The binder covers a patch of two loops on its target, the [formate-C-acetyltransferase]-activating enzyme from Eubacteriales Family XII. Incertae Sedis. One loop offers a methionine and the other a phenylalanine, each with charged residues nearby.

Target sequence: MAIRYKSIENERMEDAPFVGALICAHSCAIGCKGCFNQDLKKMPSEVNTASKIVELVLEDPFNKGLILGGLEWSEQPEELIELVQAATQKNLPVIIFTGHTLEAFYEKVPRIKKIEGEIYIKYGGYNEALLEPSKVVYGVKLATSNQGIVLLKATG

Starting sequence of the 63-residue minibinder: SAEKFRRLLMIFLRQNGIPTDDVEAHGAGKSLLQPFRYLRDALGMPEDEATALVDRFAAFYMQ

Backbone model:
């Protein structure tokens, strides 16, 4: 399957409980705030297979896993599943960012719960009204109380 | 912050017996891990050793 993405940014130290390559999604449907993301949306996406993307990540030995973020991966659920499967088949941890609630994310990507491996989901959008003193989950700092990180456990 | 990150990095490198003067001078770049690239690429640290050092620093930093 061809997987559409905007960019790969290696060696991220503060986005995951591991050193990871940030792979930015192809699109974000609506309501995304950051002005920087609007320029990214206009750029043509790259296209590769999941195995090629994982190969590119592993070319940098400092990367230990994949960070699936930037725009919104839940808008390309089949491509997301393929990429997560390719990573976990090589024993690489994965963290997925979503601006949705955890429940809404599961509705968009129901197959994610069936993948075995070390898979984290960082959910929830930034909400200034819910600022909370430095909250850390799995070594990742969160900004607001509606945000969280869960580690999925595979069900056999 | 970037300042706190570099302070912890210098503490870590000193604790691991790595001379910090050259590393601090060459630590600027796109990646926060540029100092470890410098150790590998300019000072000849083996890739496996540099990678293991990055892993230990990441564990130290993320606590």
């Amino acid at each position: 399957m061809a997987i559409r993405y905007k960019s790969i940014e290696n060696e991220r130290m503060e986005d995951a409980p591991f050193v990871g390559a940030l792979i930015c999604a192809h699109s974000c449907a609506i309501g995304c705030k950051g002005c920087f993301n609007q320029d990214l949306k206009k750029m043509p996406s790259e296209v590769n297979t999941a195995s090629k993307i994982v190969e590119l990540v592993l070319e940098d030995p400092f990367n230990k896993g994949l960070i699936l973020g930037g725009l919104e991966w839940s808008e390309q659920p089949e491509e997301l599943i393929e990429l997560v499967q390719a990573a976990t088949q090589k024993n690489l941890p994965v963290i997925i960012f979503t601006g949705h609630t955890l429940e809404a994310f599961y509705e968009k990507v129901p197959r994610i719960k069936k993948i075995e491996g070390e898979i984290y989901i960082k959910y929830g959008g930034y909400n200034e009204a819910l600022l909370e003193p430095s909250k850390v989950v799995y070594g990742v700092k969160l900004a607001t109380s509606n945000q969280g990180i869960v580690l999925l456990k595979a069900t056999g | 912050s970037a300042e706190k990150f570099r302070r912890l990095l210098m503490i870590f490198l000193r604790q691991n017996g790595i001379p910090t003067d050259d590393v601090e001078a060459h630590g600027a770049g796109k990646s926060l891990l540029q100092p470890f690239r410098y150790l590998r690429d300019a000072l000849g640290m083996p890739e496996d050793e540099a990678t293991a050092l990055v892993d230990r620093f990441a564990a130290f930093y993320m606590q």

At the outset, binder residues F5, L32, L33 and F57 rest against target M13, while L33, F36, R37, A50 and V54 gather around target F62. All structures and outcomes here are computed rather than measured, with changes in binding reflecting how a predictive model rates each interface. Each variant is built on the best design so far, called the template, and compared with it.

## Position 55

Is D55I harmful or helpful? Harmful, according to the prediction, so the template stays. D55, on the binder's fourth helix, forms a salt bridge with target K64. Isoleucine trades this for nonpolar contact with target F62, and the binder shifts. The new packing apparently cannot make up for what aspartate provides.

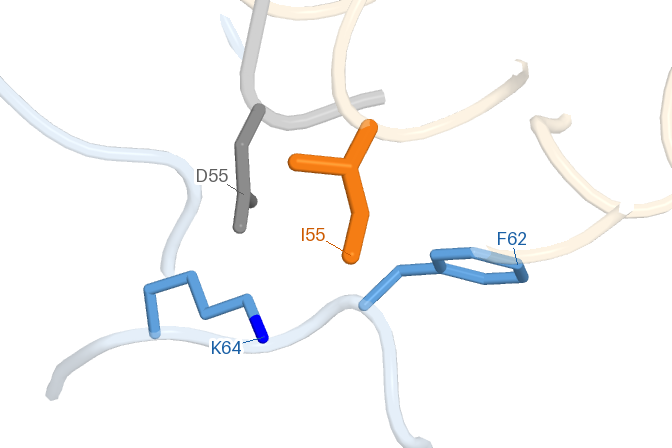
D55I beside target F62 and K64, with the old side chain gray, the new one orange and target residues blue. The close-ups each come from a single predicted structure, whose polar contacts are dashed; the text follows the consensus of the predictions, so the two can differ.

## Positions 40, 47 and 61

Could you tell me whether R40K+E47L+Y61F improves affinity? No, predicted affinity drops, and the swaps are discarded. In the template, R40 grazes the target, E47 leans on target P61, and Y61 hydrogen-bonds to target E14. Phenylalanine lacks tyrosine's hydroxyl, which may matter, but the variant cannot be placed reliably and no single swap can be blamed.

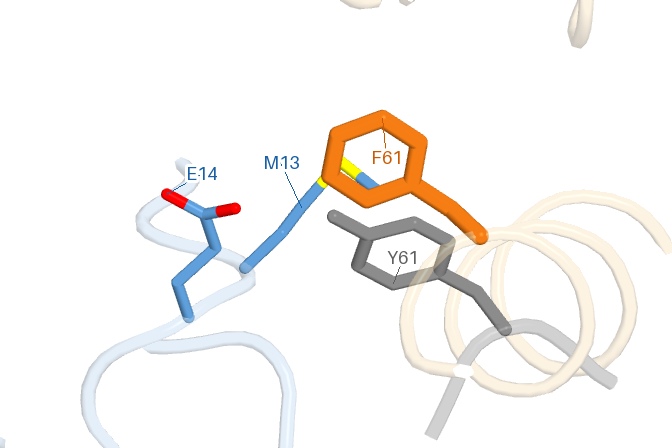
Y61F with target M13 and E14.

## Position 51

What would you expect from T51R? Expect stronger binding, probably, and this variant becomes the template. Threonine, on the fourth helix, scarcely reaches the target, whereas arginine lies against target F62. Its longer side chain plausibly covers more of the aromatic ring. Binder L32 also gains contacts while L33 and R37 lose some, but the same rearrangement accompanies D55I, so it cannot alone explain the gain.

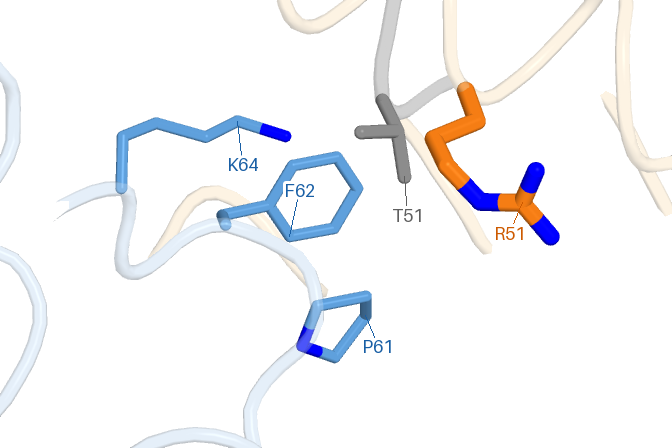
T51R with target P61, F62 and K64.

## Positions 54, 61 and 62

Does V54L+Y61M+M62A hurt or help? It hurts badly in the prediction and is dropped. These fourth-helix residues span both target loops: V54 meets F62, Y61 meets M13 and E14, and M62 meets M13 and F18. The variant has no dependable placement, perhaps because it removes a hydrogen bond and alters packing across the patch.

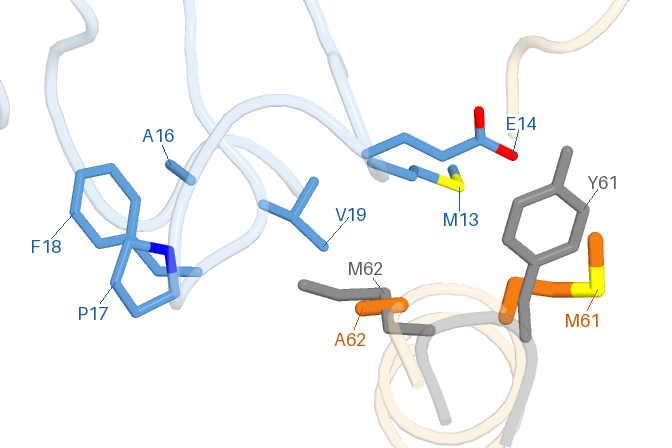
M62A and Y61M with target M13, E14, A16, P17, F18 and V19.

## Position 32

Does L32M improve affinity? No, predicted affinity is steady, and leucine stays. On the third helix, methionine keeps the backbone hydrogen bond to target E11 and the packing against E11, M13 and F62. It also reaches target V19, while binder M62 loses touch with target M13. Either nonpolar side chain seems to fit.

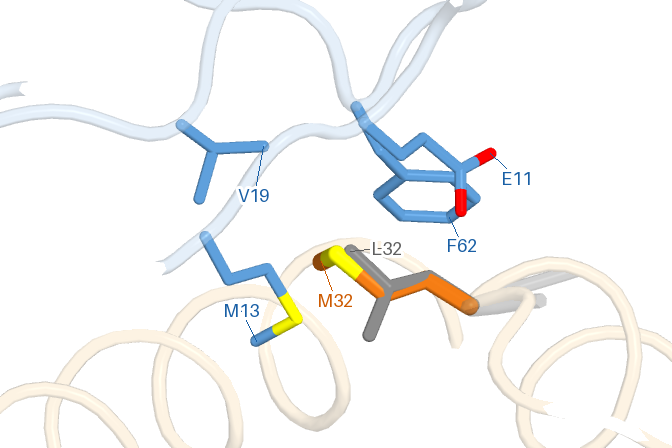
L32M with target E11, M13, V19 and F62.

## Position 55

What should we expect if D55F is applied? Expect much weaker binding, so aspartate stays. Phenylalanine cannot form the salt bridge to target K64, and its bulky ring may be hard to accommodate. The variant's position is too uncertain to show new contacts.

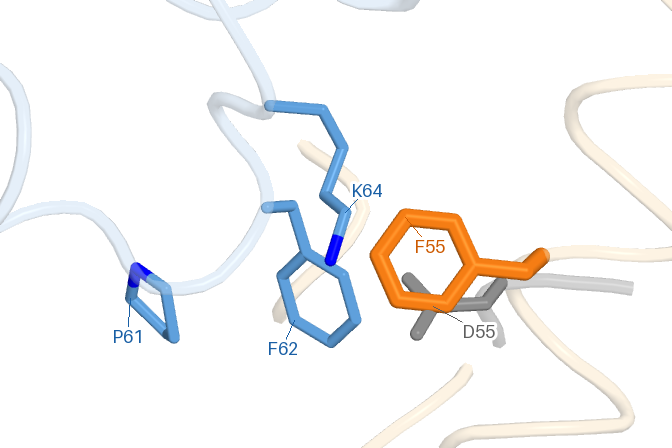
D55F with target P61, F62 and K64.

## Position 26

Is H26M harmful or helpful? Helpful, by the prediction, and it joins the template. Neither histidine nor methionine at this second-helix site holds a steady contact with the target. Binder D55 gains packing against target F62, but the contacts do not reveal how the swap brings that about.

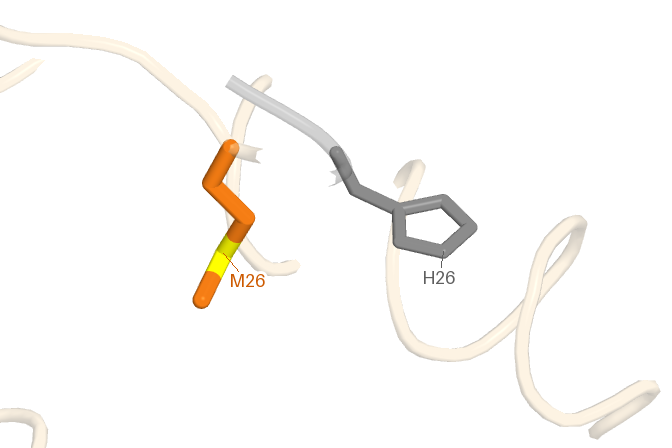
H26M, with no target residue near enough to draw.

## Positions 11, 51 and 55

Can you say whether I11E+R51T+D55F improves affinity? No, predicted affinity falls sharply, and the template stands. Binder I11, on the first helix, has no lasting target contact, but R51 and D55 both touch target F62, and D55 pairs with target K64. No reliable complex emerges. Undoing a favorable swap while repeating an unfavorable one could account for this, leaving the role of I11E unknown.

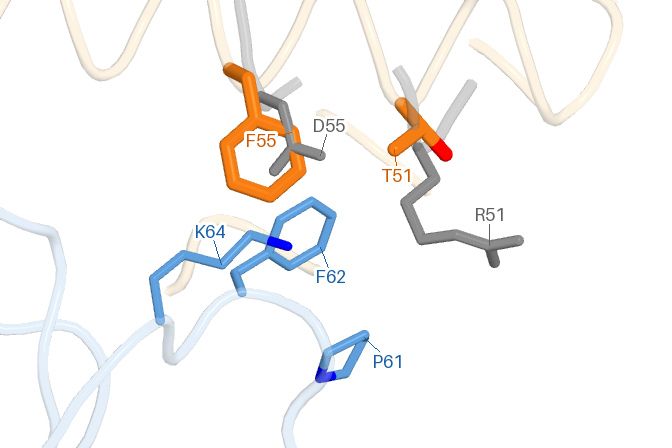
D55F and R51T with target P61, F62 and K64.

## Position 28

What would you expect from A28Q? Expect roughly unchanged binding, and alanine is retained. This binder loop position makes no consistent target contact with either side chain, so glutamine's amide apparently finds no partner there.

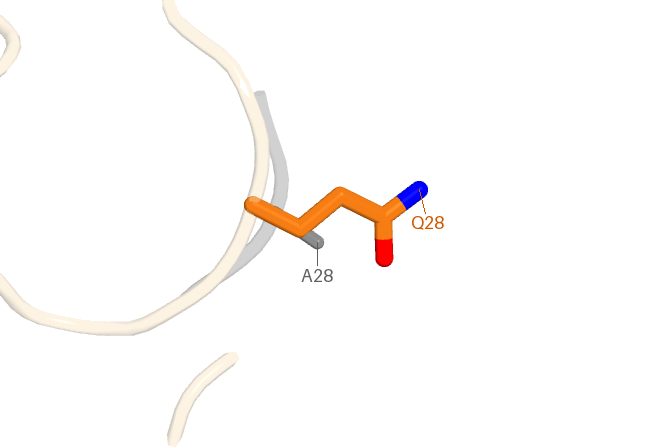
A28Q, with no target residue within drawing range.

## Position 31

Is S31T harmful or helpful? Neither, the prediction suggests, so the template keeps serine. Both residues hydrogen-bond to target E11 from the loop before the binder's third helix. Threonine preserves the hydroxyl, and its extra methyl seems to add little.

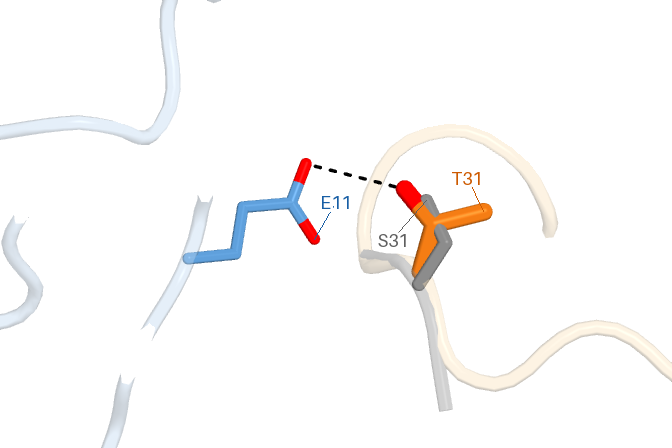
S31T with target E11.

## Positions 36, 51 and 58

Would F36L+R51K+A58R improve affinity? No, computed affinity drops steeply, and none of the swaps is kept. Binder F36 and R51 both press on target F62, while A58 only skims target M13 and V19. Smaller side chains may cover F62 less well, and arginine puts bulk and charge near nonpolar residues. Without a trustworthy placement, both ideas remain guesses.

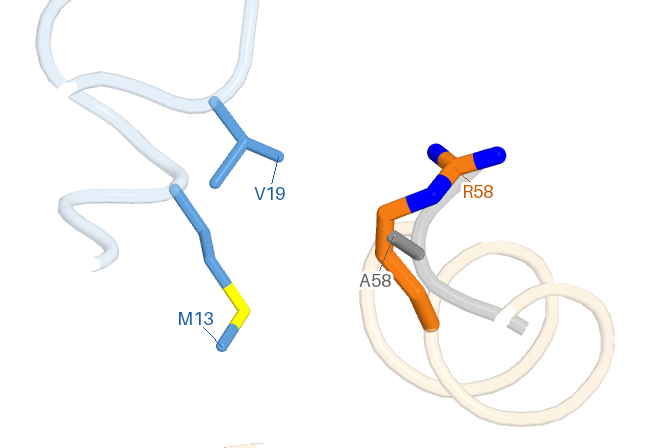
A58R with target M13 and V19.

## Positions 19, 20 and 31

What is likely to follow from P19S+T20E+S31T? Expect stronger binding, and all three swaps enter the template. Binder positions 19, in a loop, and 20, on the second helix, have no steady target contact before or after. Position 31 loses its hydrogen bond to target E11, and binder K4 its salt bridge to target E14.

In exchange, binder L33 gains a backbone hydrogen bond to target E11 and packing against D60 and P61, which may explain the improvement. Since S31T alone changes little, the gain probably needs at least one of the other swaps.

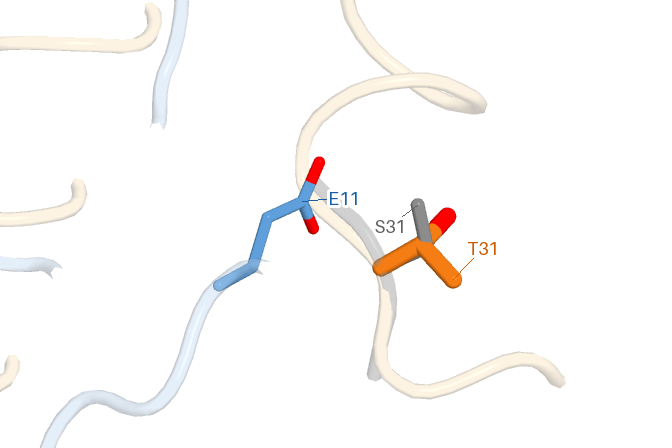
S31T beside target E11.

## Position 1

Does S1N hurt or help? Neither, as modelled, and serine stays. At the very start of the binder, both small polar residues merely brush target E14, so little seems to be at stake.

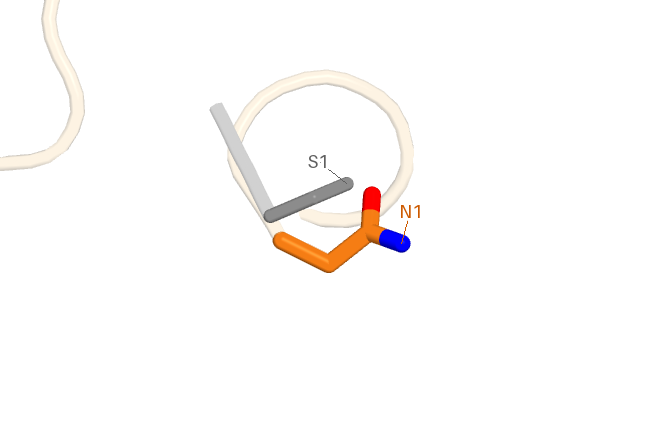
S1N, with no target residue close enough to show.

## Position 55

Could you tell me whether D55E improves affinity? No, predicted affinity drops, and aspartate remains. Glutamate keeps both the salt bridge to target K64 and the contact with F62, but binder L33 loses target P61. Charge alone therefore seems insufficient, and aspartate's shorter reach may suit the spacing better.

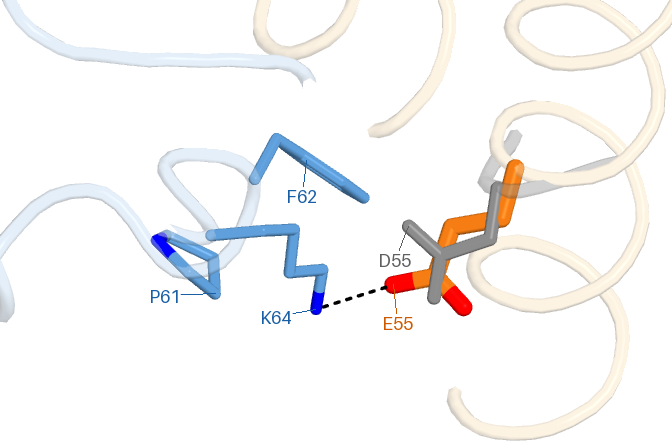
D55E with target P61, F62 and K64.

## Positions 36, 51 and 55

What would you expect from F36L+R51I+D55T? Expect far weaker binding, which leaves the template unchanged. Leucine still meets target F62, but isoleucine contacts target P61 instead. Threonine gives up the bridge to target K64 and hardly reaches F62, and binder L33 loses its backbone bond to target E11. Several losses probably add up.

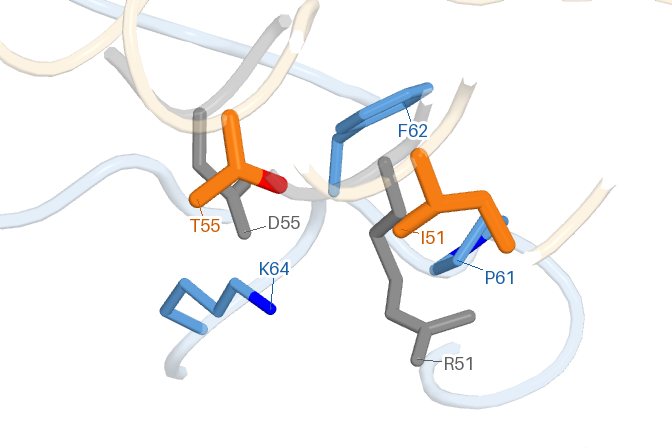
R51I and D55T with target P61, F62 and K64.

## Position 62

Is M62L harmful or helpful? Harmful in the model, so methionine stays. Leucine touches the same target residues, M13 and F18. Binder K30 gains a salt bridge to target E14 and binder L32 reaches target V19, yet binder Y61 stops packing against E14. Flexible, unbranched methionine may fit better, though the contacts do not settle this.

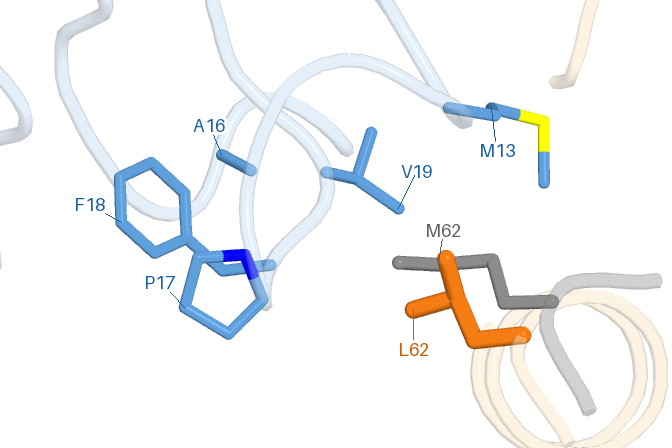
M62L with target M13, A16, P17, F18 and V19.

## Positions 11, 28 and 37

Does I11E+A28Q+R37H raise affinity? No, predicted affinity is far lower, and the variant is set aside. None of these binder residues steadily contacts the target in the template, and the variant cannot be positioned with confidence, so contacts offer no explanation. A28Q alone is tolerated on an earlier template, which casts suspicion on the other two, perhaps through effects on the binder's fold.

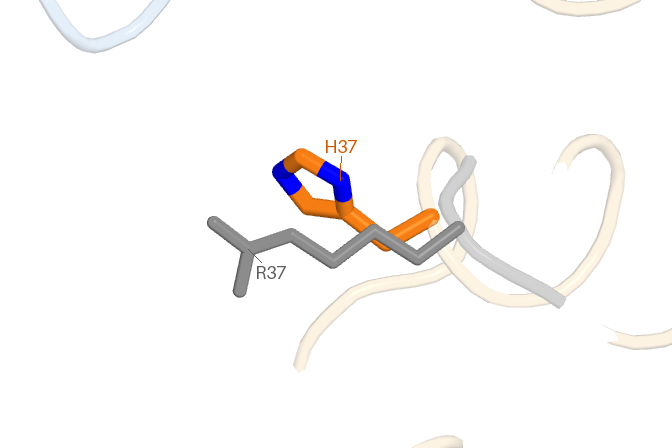
R37H, with the variant overlaid on the earlier design's pose and no target residue near enough to draw.

## Positions 5, 51 and 55

What should we expect with F5Y+R51I+D55A? Expect much weaker binding, so the template holds. Tyrosine preserves the first helix's contact with target M13, and isoleucine still meets target F62. Alanine loses the bridge to target K64 and most contact with F62, while binder L33 loses its backbone bond to target E11. New packing by binder T31 on target E11 and binder A58 on target M13 apparently cannot compensate.

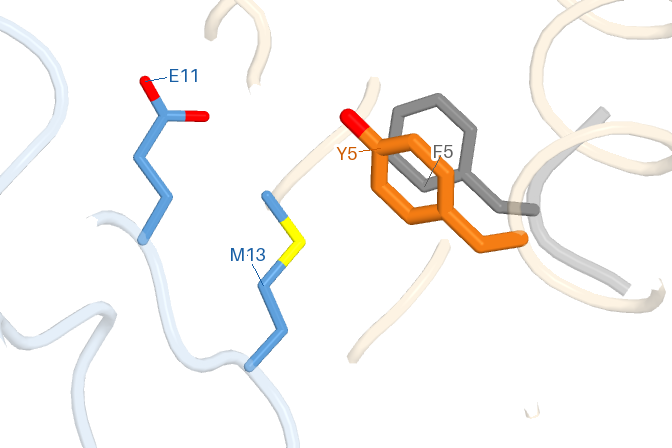
F5Y with target E11 and M13.

## Positions 32, 33 and 36

Is L32H+L33A+F36Y harmful or helpful? Very harmful, by the prediction, and it is not adopted. The template's two leucines bond through their backbones to target E11 and together cover both loops. Histidine only grazes target R12, and alanine E11. The binder sits differently, with tyrosine making a backbone bond to target E11 and touching D60 and P61 as well as F62. Losing the leucines' nonpolar packing is a plausible cause.

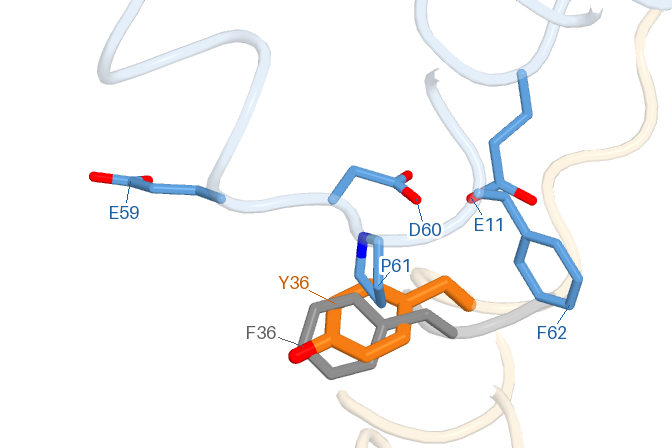
F36Y with target E11, E59, D60, P61 and F62, the old binder overlaid on the new pose.

## The resulting design

The best design combines P19S+T20E+H26M+S31T+T51R. It is predicted to bind far better than the start, with a confidently modelled interface.

Its sequence: SAEKFRRLLMIFLRQNGISEDDVEAMGAGKTLLQPFRYLRDALGMPEDEARALVDRFAAFYMQ

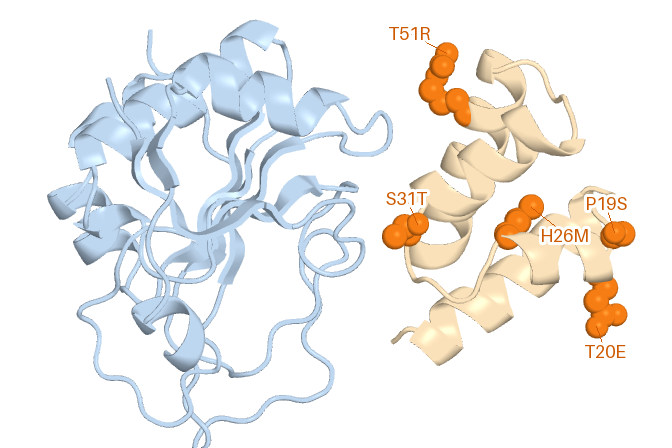
The whole final complex, with the target pale blue, the binder pale orange and side chains that differ from the start as orange spheres.

The predictions favor a binder that surrounds target F62 with nonpolar side chains at 32, 33, 36 and 54, joined by a long arginine at 51. On the other loop, they favor covering target M13 with binder F5, L32, Y61 and M62. Position 32 accepts leucine or methionine, whereas 62 does better with methionine. Support for the residues at 5, 33, 36, 54 and 61 is less direct, since they change only in combinations.

The favored polar contacts are backbone hydrogen bonds from binder 32 and 33 to target E11, a hydrogen bond from Y61 to target E14, and a salt bridge from D55 to target K64. Positions without direct contacts, such as 26, can also matter. The predictions argue against thinning the packing around target F62 and M13, and against replacing the short, acidic side chain at 55 with a hydrophobic one or even a longer acid.